Designing a minibinder against the Schistosoma Mth938 domain-containing protein

The target is the Mth938 domain-containing protein from Schistosoma.

Target sequence: MSQCSPLIKNMSWGSITVETISEDGTINPNKLITYRDAKLWPNGSRAWDWNESGTGHFAGIQKQDVDELLSYKPNIIILSKGVLSQLKVSQSLIDYINQSNPHIKVMVETSKKAFKLYNEYAIQGERVAALIHTTC

Starting binder sequence: MTPEEERLLDGMYEGLSYIIRNNPEYTPDDLEELIDIAVDFTFDDEDEAEAMARYLMARFRRAQ

Structure prediction before any mutation:
């Protein structure tokens, strides 16, 4: 089963390092990129900038953050609530995802569990996407 | 301590301070647990993680 979602290679406080995508659209395991917080999806990743959507620890993950992931047609979305579980993930956000995408598996996990689960699905060749917060 | 380690610990201290400021009901035991989670997330070596946890606890005690 061929991998389409880039692996997370390392995480620490304030840092996440992931595989990049080659010019031909395939995973490049030998060239890595590091973010503070990350959006990950099949065949891609980018920095997760909370200022784009108004995400905050109290406001929680916003619809705009997940809309981008949904556009890449994942089968699994993992939402990190942070290392210390301080990032709110509301039931209304989960309901929003499932209302328009009833077959997507949505998981809400600490950053440590999100790292492990994301990589397990990615290695199996699943179309897994994630929002990963590497601090609180 | 290396400059990189100092940077990581400063970031953890700031994040933990934010949490404590917004959750005044948290006890010292709650703070110790949060510190342990943060250092274990960042430092693979058990002895190093324990030393960094002691450093953060001491820093919080000095800040009152």
């Amino acid at each position: 089963m061929s991998q389409c979602s880039p692996l997370i290679k390392n995480m620490s406080w304030g840092s996440i390092t992931v595989e990049t995508i080659s010019e031909d659209g395939t995973i490049n395991p030998n060239k890595l990129i590091t973010y503070r917080d990350a959006k990950l999806w099949p065949n891609g990743s980018r920095a997760w900038d909370w200022n784009e959507s108004g995400t905050g620890h109290f406001a929680g993950i916003q619809k705009q953050d997940v809309d981008e992931l949904l556009s890449y047609k994942p089968n699994i979305i993992i939402l990190s609530k942070g290392v210390l579980s301080q990032l709110k993930v509301s039931q209304s956000l989960i309901d929003y995802i499932n209302q328009s995408n009833p077959h997507i598996k949505v998981m809400v996990e600490t950053s440590k569990k999100a790292f492990k689960l994301y990589n397990e699905y990615a290695i199996q060749g699943e179309r897994v996407a994630a929002l990963i917060h590497t601090t609180c | 301590m290396t400059p990189e380690e100092e940077r990581l610990l400063d970031g953890m201290y700031e994040g933990l301070s934010y949490i404590i400021r917004n959750n005044p009901e948290y006890t010292p035991d709650d703070l110790e647990e949060l510190i342990d989670i943060a250092v274990d997330f960042t430092f693979d070596d058990e002895d190093e993680a324990e030393a960094m946890a002691r450093y953060l606890m001491a820093r919080f005690r000095r800040a009152q």

Every structure and every shift in binding described here comes from prediction, not from measurement.

What does Thr42Met, in the binder's second helix, do to the starting design?

Result: Predicted binding is reduced. Thr42 rests against target Ser12 and hydrogen bonds to the backbone of target Trp13. Methionine touches both but makes no such bond. Binder Ala38 also loses target Trp13, while binder Leu16 gains target Leu84, so the longer side chain may shift the fit. The starting design remains the running best.

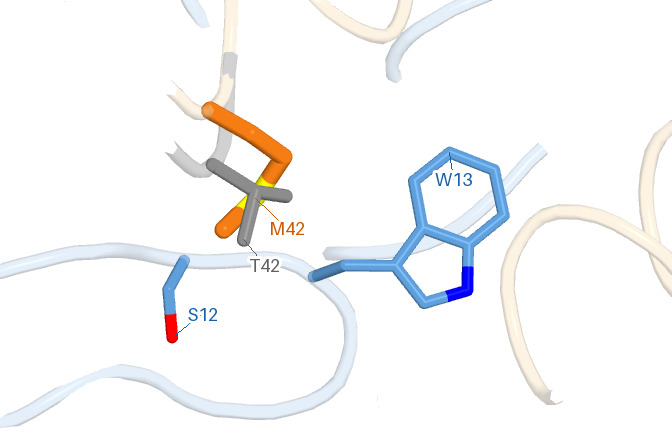
Thr42Met beside target Ser12 and Trp13, with the old side chain in gray, the new one in orange and target residues in blue. Only one of the repeated predictions is pictured each time, with dashes for its possible hydrogen bonds; some don't hold up in repeat predictions, and the text doesn't count them.

How does the binder fare with Gly15Trp/Ile19Leu/Tyr26Gln?

Result: The variant underperforms by a wide margin in silico. It has no reliably modelled pose, so only the old contacts offer clues. In the first helix, Gly15 grazes target Trp13 and Cys136, and Ile19 lies against target Leu84, Gln86 and Cys136. Tyr26, in a loop, makes no lasting contact. Tryptophan may not fit where glycine sits, but its effect is not isolated.

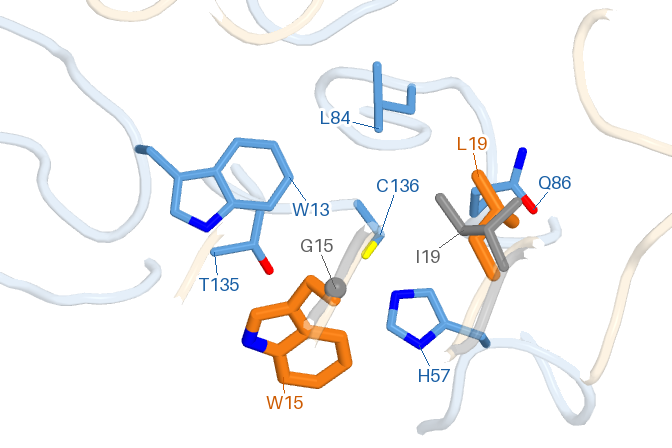
Ile19Leu and Gly15Trp laid onto the earlier design's pose, with target Trp13, His57, Leu84, Gln86 and Cys136.

What follows from Asn23Lys/Ala38Ile?

Result: Predicted binding is reduced. Binder loop position 23 only brushes target Gln86 with either side chain. In the second helix, Ile38 keeps alanine's contact with target Trp13 and adds target Leu84. The added contact brings no net benefit, perhaps because a branched side chain crowds this spot.

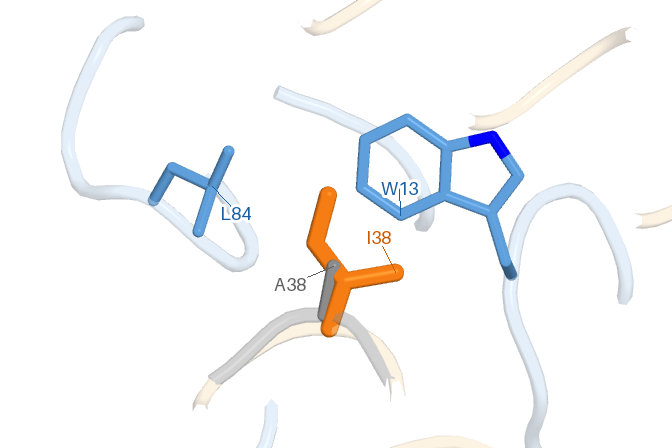
Ala38Ile with target Trp13 and Leu84.

Does Gly11Ala, in the first helix, make a difference?

Result: Predicted binding is essentially unchanged, and the substitution is not kept. Both glycine and alanine skim target Trp13. Binder Thr42 loses its hydrogen bond to that residue's backbone, which suggests that the bond is dispensable.

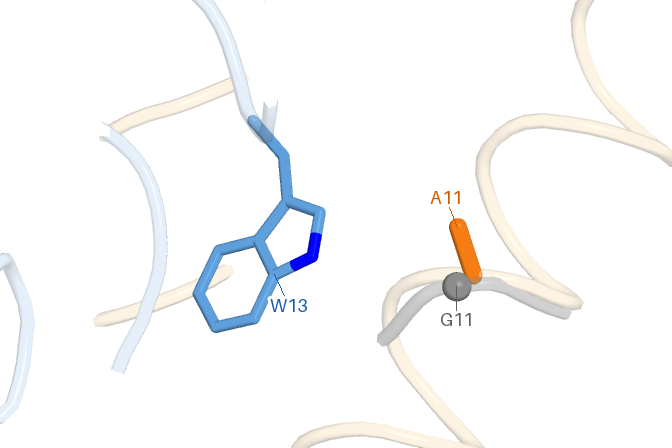
Gly11Ala next to target Trp13.

What is the effect of Leu8Met/Thr42Ala?

Result: The variant is about level with the running best in silico and is not adopted. In the first helix, Met8 supplies hydrophobic contact with target Trp13, as leucine does. Ala42 trades threonine's contacts for a backbone hydrogen bond to target Ser12. The earlier setback with Met42 therefore seems more a matter of bulk than of a missing hydroxyl.

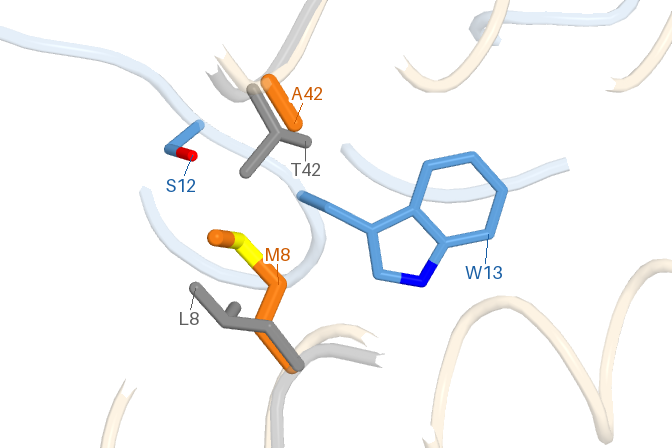
Thr42Ala and Leu8Met with target Ser12 and Trp13.

How does the second helix respond to Leu34Tyr/Ile37Leu/Ala38Leu?

Result: Predicted binding is greatly reduced. All three new side chains touch target Leu84, Leu38 still meets target Trp13, and Tyr34 hydrogen bonds to target Gln86. Binder Asn23 also bonds to Gln86, and binder Asp40 forms a salt bridge with target Lys112. However, binder Ile19 leaves Leu84 and binder Thr42 loses its hydrogen bond. Extra bulk may displace the helices at a cost that the polar contacts cannot repay.

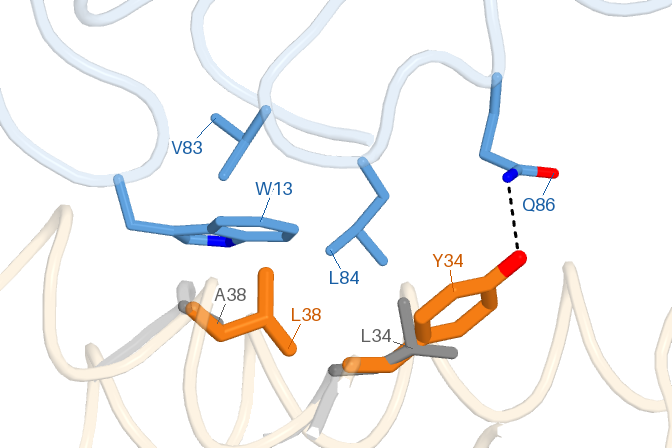
Ala38Leu and Leu34Tyr with target Trp13, Val83, Leu84 and Gln86.

What happens when Glu4Arg reverses a charge early in the first helix?

Result: Predicted binding is improved, and this variant becomes the running best. Glu4 has no stable contact with the target, and Arg4 only just reaches target Ser12. So faint a contact does not explain the gain.

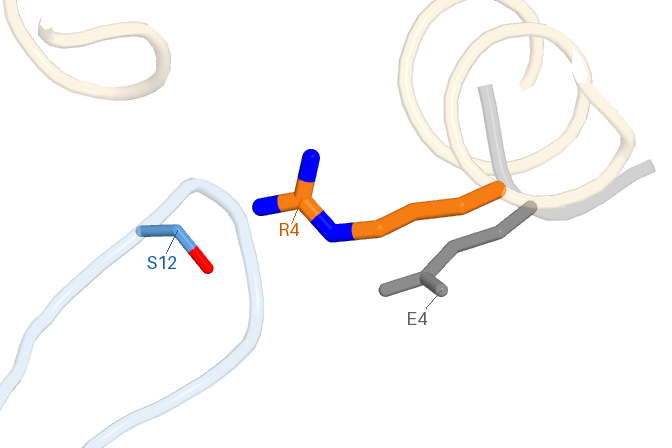
Glu4Arg near target Ser12.

With Arg4 in place, what does Tyr13Phe/Tyr18Trp/Pro28Asp do?

Result: The variant outperforms the running best in silico, and all three substitutions are carried forward. In the first helix, Tyr18 merely grazes target His57 and Phe58, whereas Trp18 settles against both and against target Gln86. Its larger ring plausibly suits this aromatic loop patch. Binder positions 13 and 28 make no lasting target contact before or after, though they could contribute through the binder's own fold.

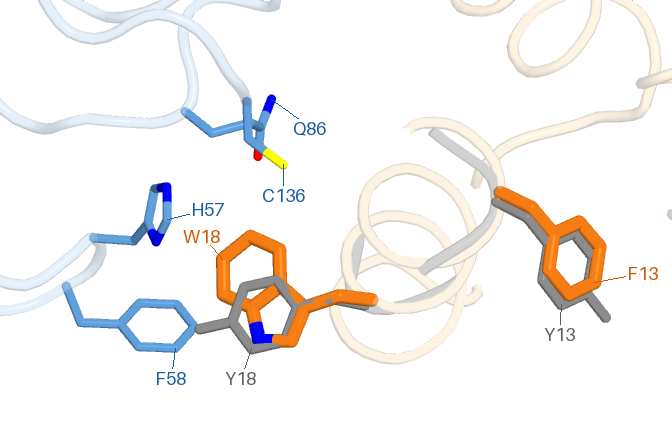
Tyr18Trp and Tyr13Phe with target His57, Phe58, Gln86 and Cys136.

How does Ile19Ala/Ile37Ser/Phe41Glu compare?

Result: Predicted binding is sharply reduced, and the variant cannot be placed on the target with confidence. In the running best, Ile19 and Ile37 both press on target Leu84, while Phe41, in the second helix, nestles among target Met11, Ser12, Trp13, Val83, Ser111 and Lys112. Small or charged replacements probably strip away much of the hydrophobic interface.

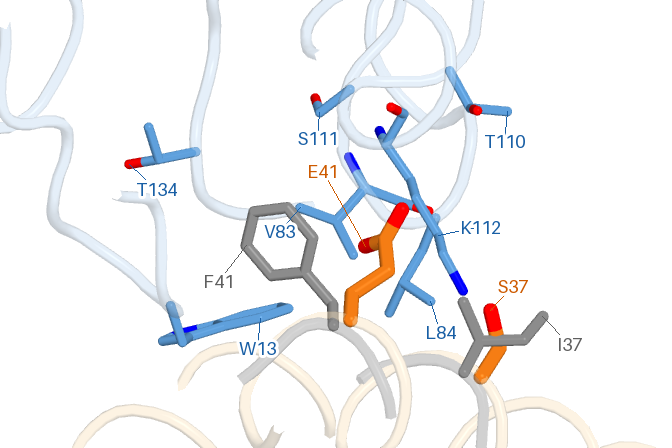
Phe41Glu and Ile37Ser laid onto the earlier design's pose, with target residues including Trp13, Val83, Leu84 and Lys112.

What comes of Leu16Ile/Leu34Ser, in the first and second helices?

Result: Predicted binding is improved, so both substitutions join the running best. Each position contacts target Leu84 before and after, leaving the gain unexplained by contacts alone. A smaller residue at 34 may ease the fit, but Ile16 could equally be responsible.

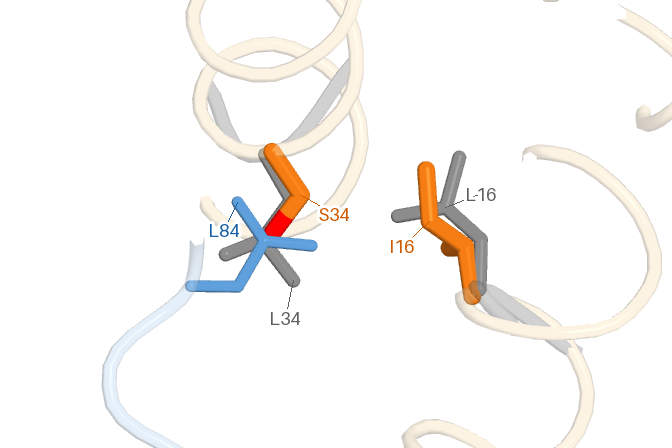
Leu34Ser and Leu16Ile around target Leu84.

What if Ser34Gly removes that side chain altogether?

Result: Predicted binding is about unchanged, and Ser34 stays. Glycine retains only a glancing contact with target Leu84, which implies that serine's packing and hydroxyl add little.

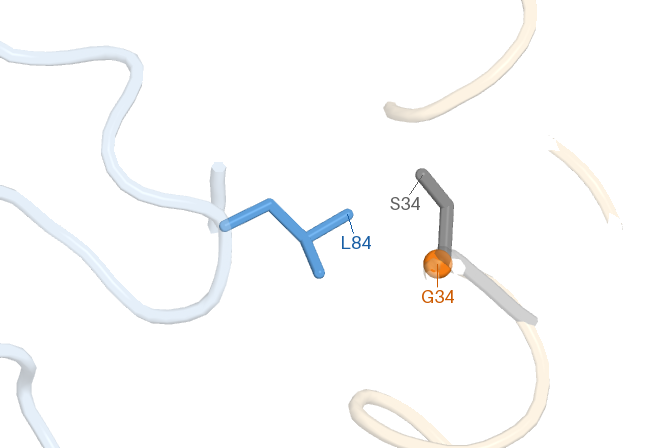
Ser34Gly beside target Leu84.

And what does Ser34Arg do at the same position?

Result: This variant underperforms the running best in silico. Arginine lies against target Leu84 just as serine does, but a long, charged side chain is probably a poorer neighbor for that hydrophobic residue.

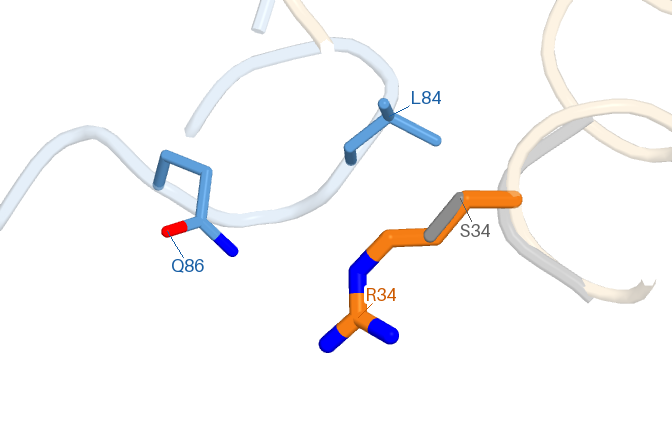
Ser34Arg with target Leu84 and Gln86.

Where does Gly11Ser/Ile37Lys leave the binder?

Result: Its predicted binding is reduced. In the running best, the backbone of Gly11 hydrogen bonds to target Trp13, and Ser11 also bonds to that residue. Lys37 keeps isoleucine's contact with target Leu84 but brings a charge next to it. That is a plausible cost, although the two substitutions are not separated.

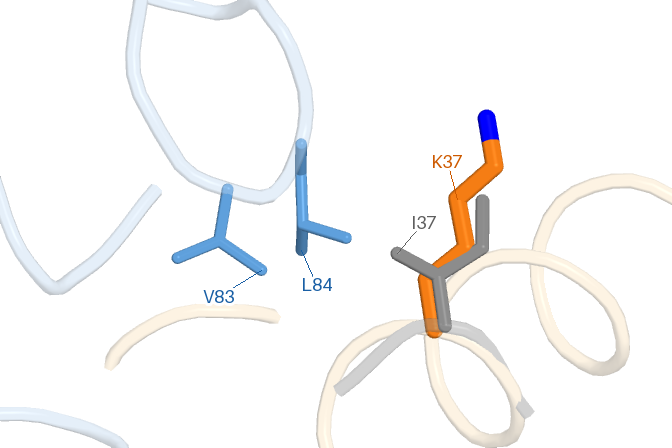
Ile37Lys with target Val83 and Leu84.

What does Ser34Ala/Ala38Pro/Phe41Glu do along the second helix?

Result: The variant underperforms heavily in silico. Of the pocket that phenylalanine fills, Glu41 touches only target Lys112. Pro38 still meets target Trp13 but may distort the helix, and Ala34 scarcely reaches target Leu84. Binder Ile16 also loses Leu84, and binder Thr42 loses both target Ser12 and its hydrogen bond, suggesting a broad loosening.

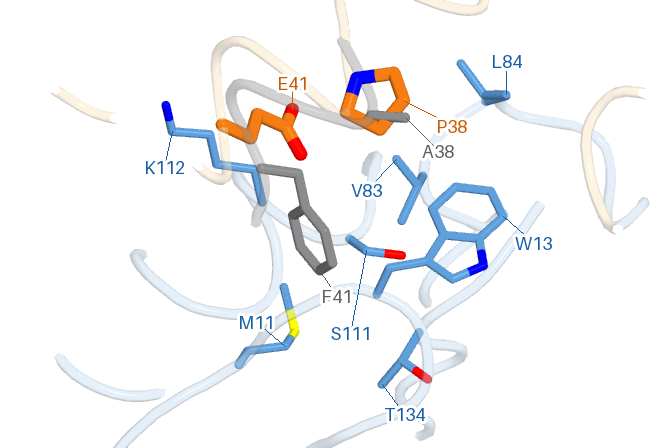
Phe41Glu and Ala38Pro with target residues including Met11, Trp13, Val83 and Lys112.

How does the binder respond to Arg4His/Phe41Met?

Result: Predicted binding is reduced. Neither residue at binder position 4 holds a target contact here. Met41 keeps target Met11, Ser12, Trp13 and Val83 but gives up Ser111 and Lys112, and binder Leu8 loses Trp13. A flexible chain probably fills this pocket less fully than an aromatic ring, though losing Arg4, earlier favorable on its own, may also matter.

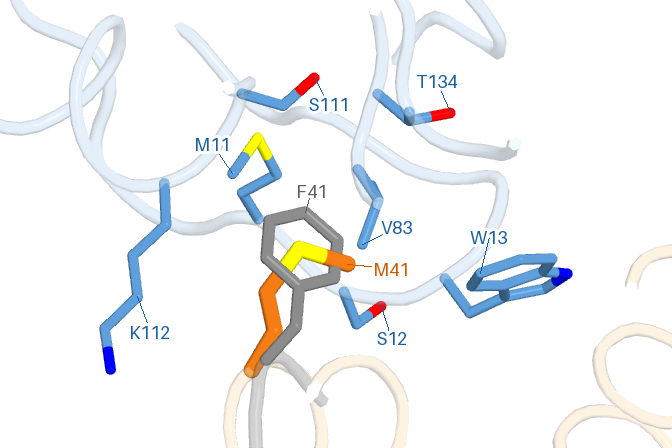
Phe41Met with target Met11, Ser12, Trp13, Val83, Ser111 and Lys112.

What is the outcome of Met12Trp/Ala38Phe?

Result: Predicted binding is greatly reduced, and no dependable pose emerges. Met12, in the first helix, and Ala38, in the second, both lie against target Trp13 in the running best. Two large rings may leave it too little room.

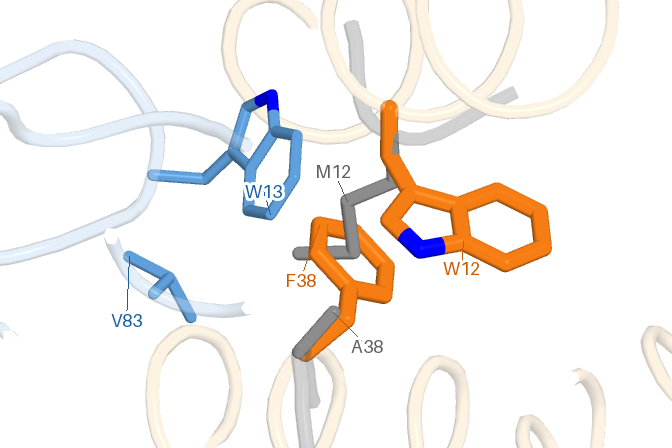
Ala38Phe and Met12Trp laid onto the earlier design's pose, with target Trp13 and Val83.

The best design overall carries Glu4Arg/Tyr13Phe/Leu16Ile/Tyr18Trp/Pro28Asp/Leu34Ser. It far outperforms the starting design in silico, and its interface is predicted with confidence.

Final binder sequence: MTPREERLLDGMFEGISWIIRNNPEYTDDDLEESIDIAVDFTFDDEDEAEAMARYLMARFRRAQ

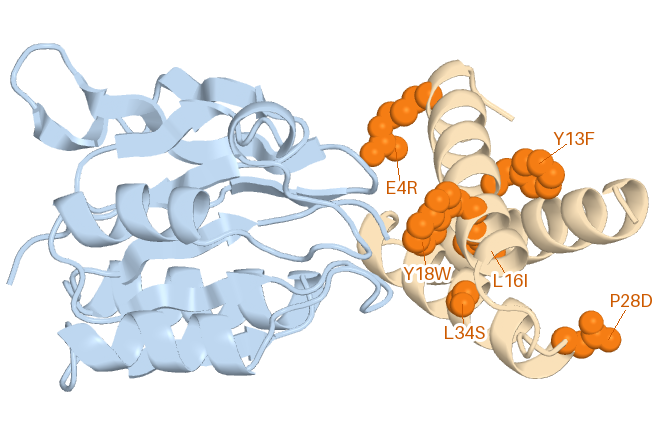
The whole final complex, with the target in pale blue, the binder in pale orange and side chains that differ from the start as orange spheres.

The predictions favor a binder that fits hydrophobic side chains around target Trp13 and Leu84 without crowding them. Binder Leu8, Met12 and a small Ala38 surround Trp13, binder Ile16, Ile19 and Ile37 cover Leu84, and an aromatic Phe41 spans the pocket from target Met11 to Lys112. Binder Trp18, alongside Asn22, extends the interface to target Phe58. Serine or glycine suits binder position 34, threonine or alanine suits 42, and arginine is favored over glutamate at 4 for reasons the contacts leave unclear.

The predictions disfavor methionine at binder position 42 and variants with a charge at 34, 37 or 41. They also disfavor variants that enlarge positions 12, 15 or 38, although those substitutions, like the charges at 37 and 41, appear only in combination with others.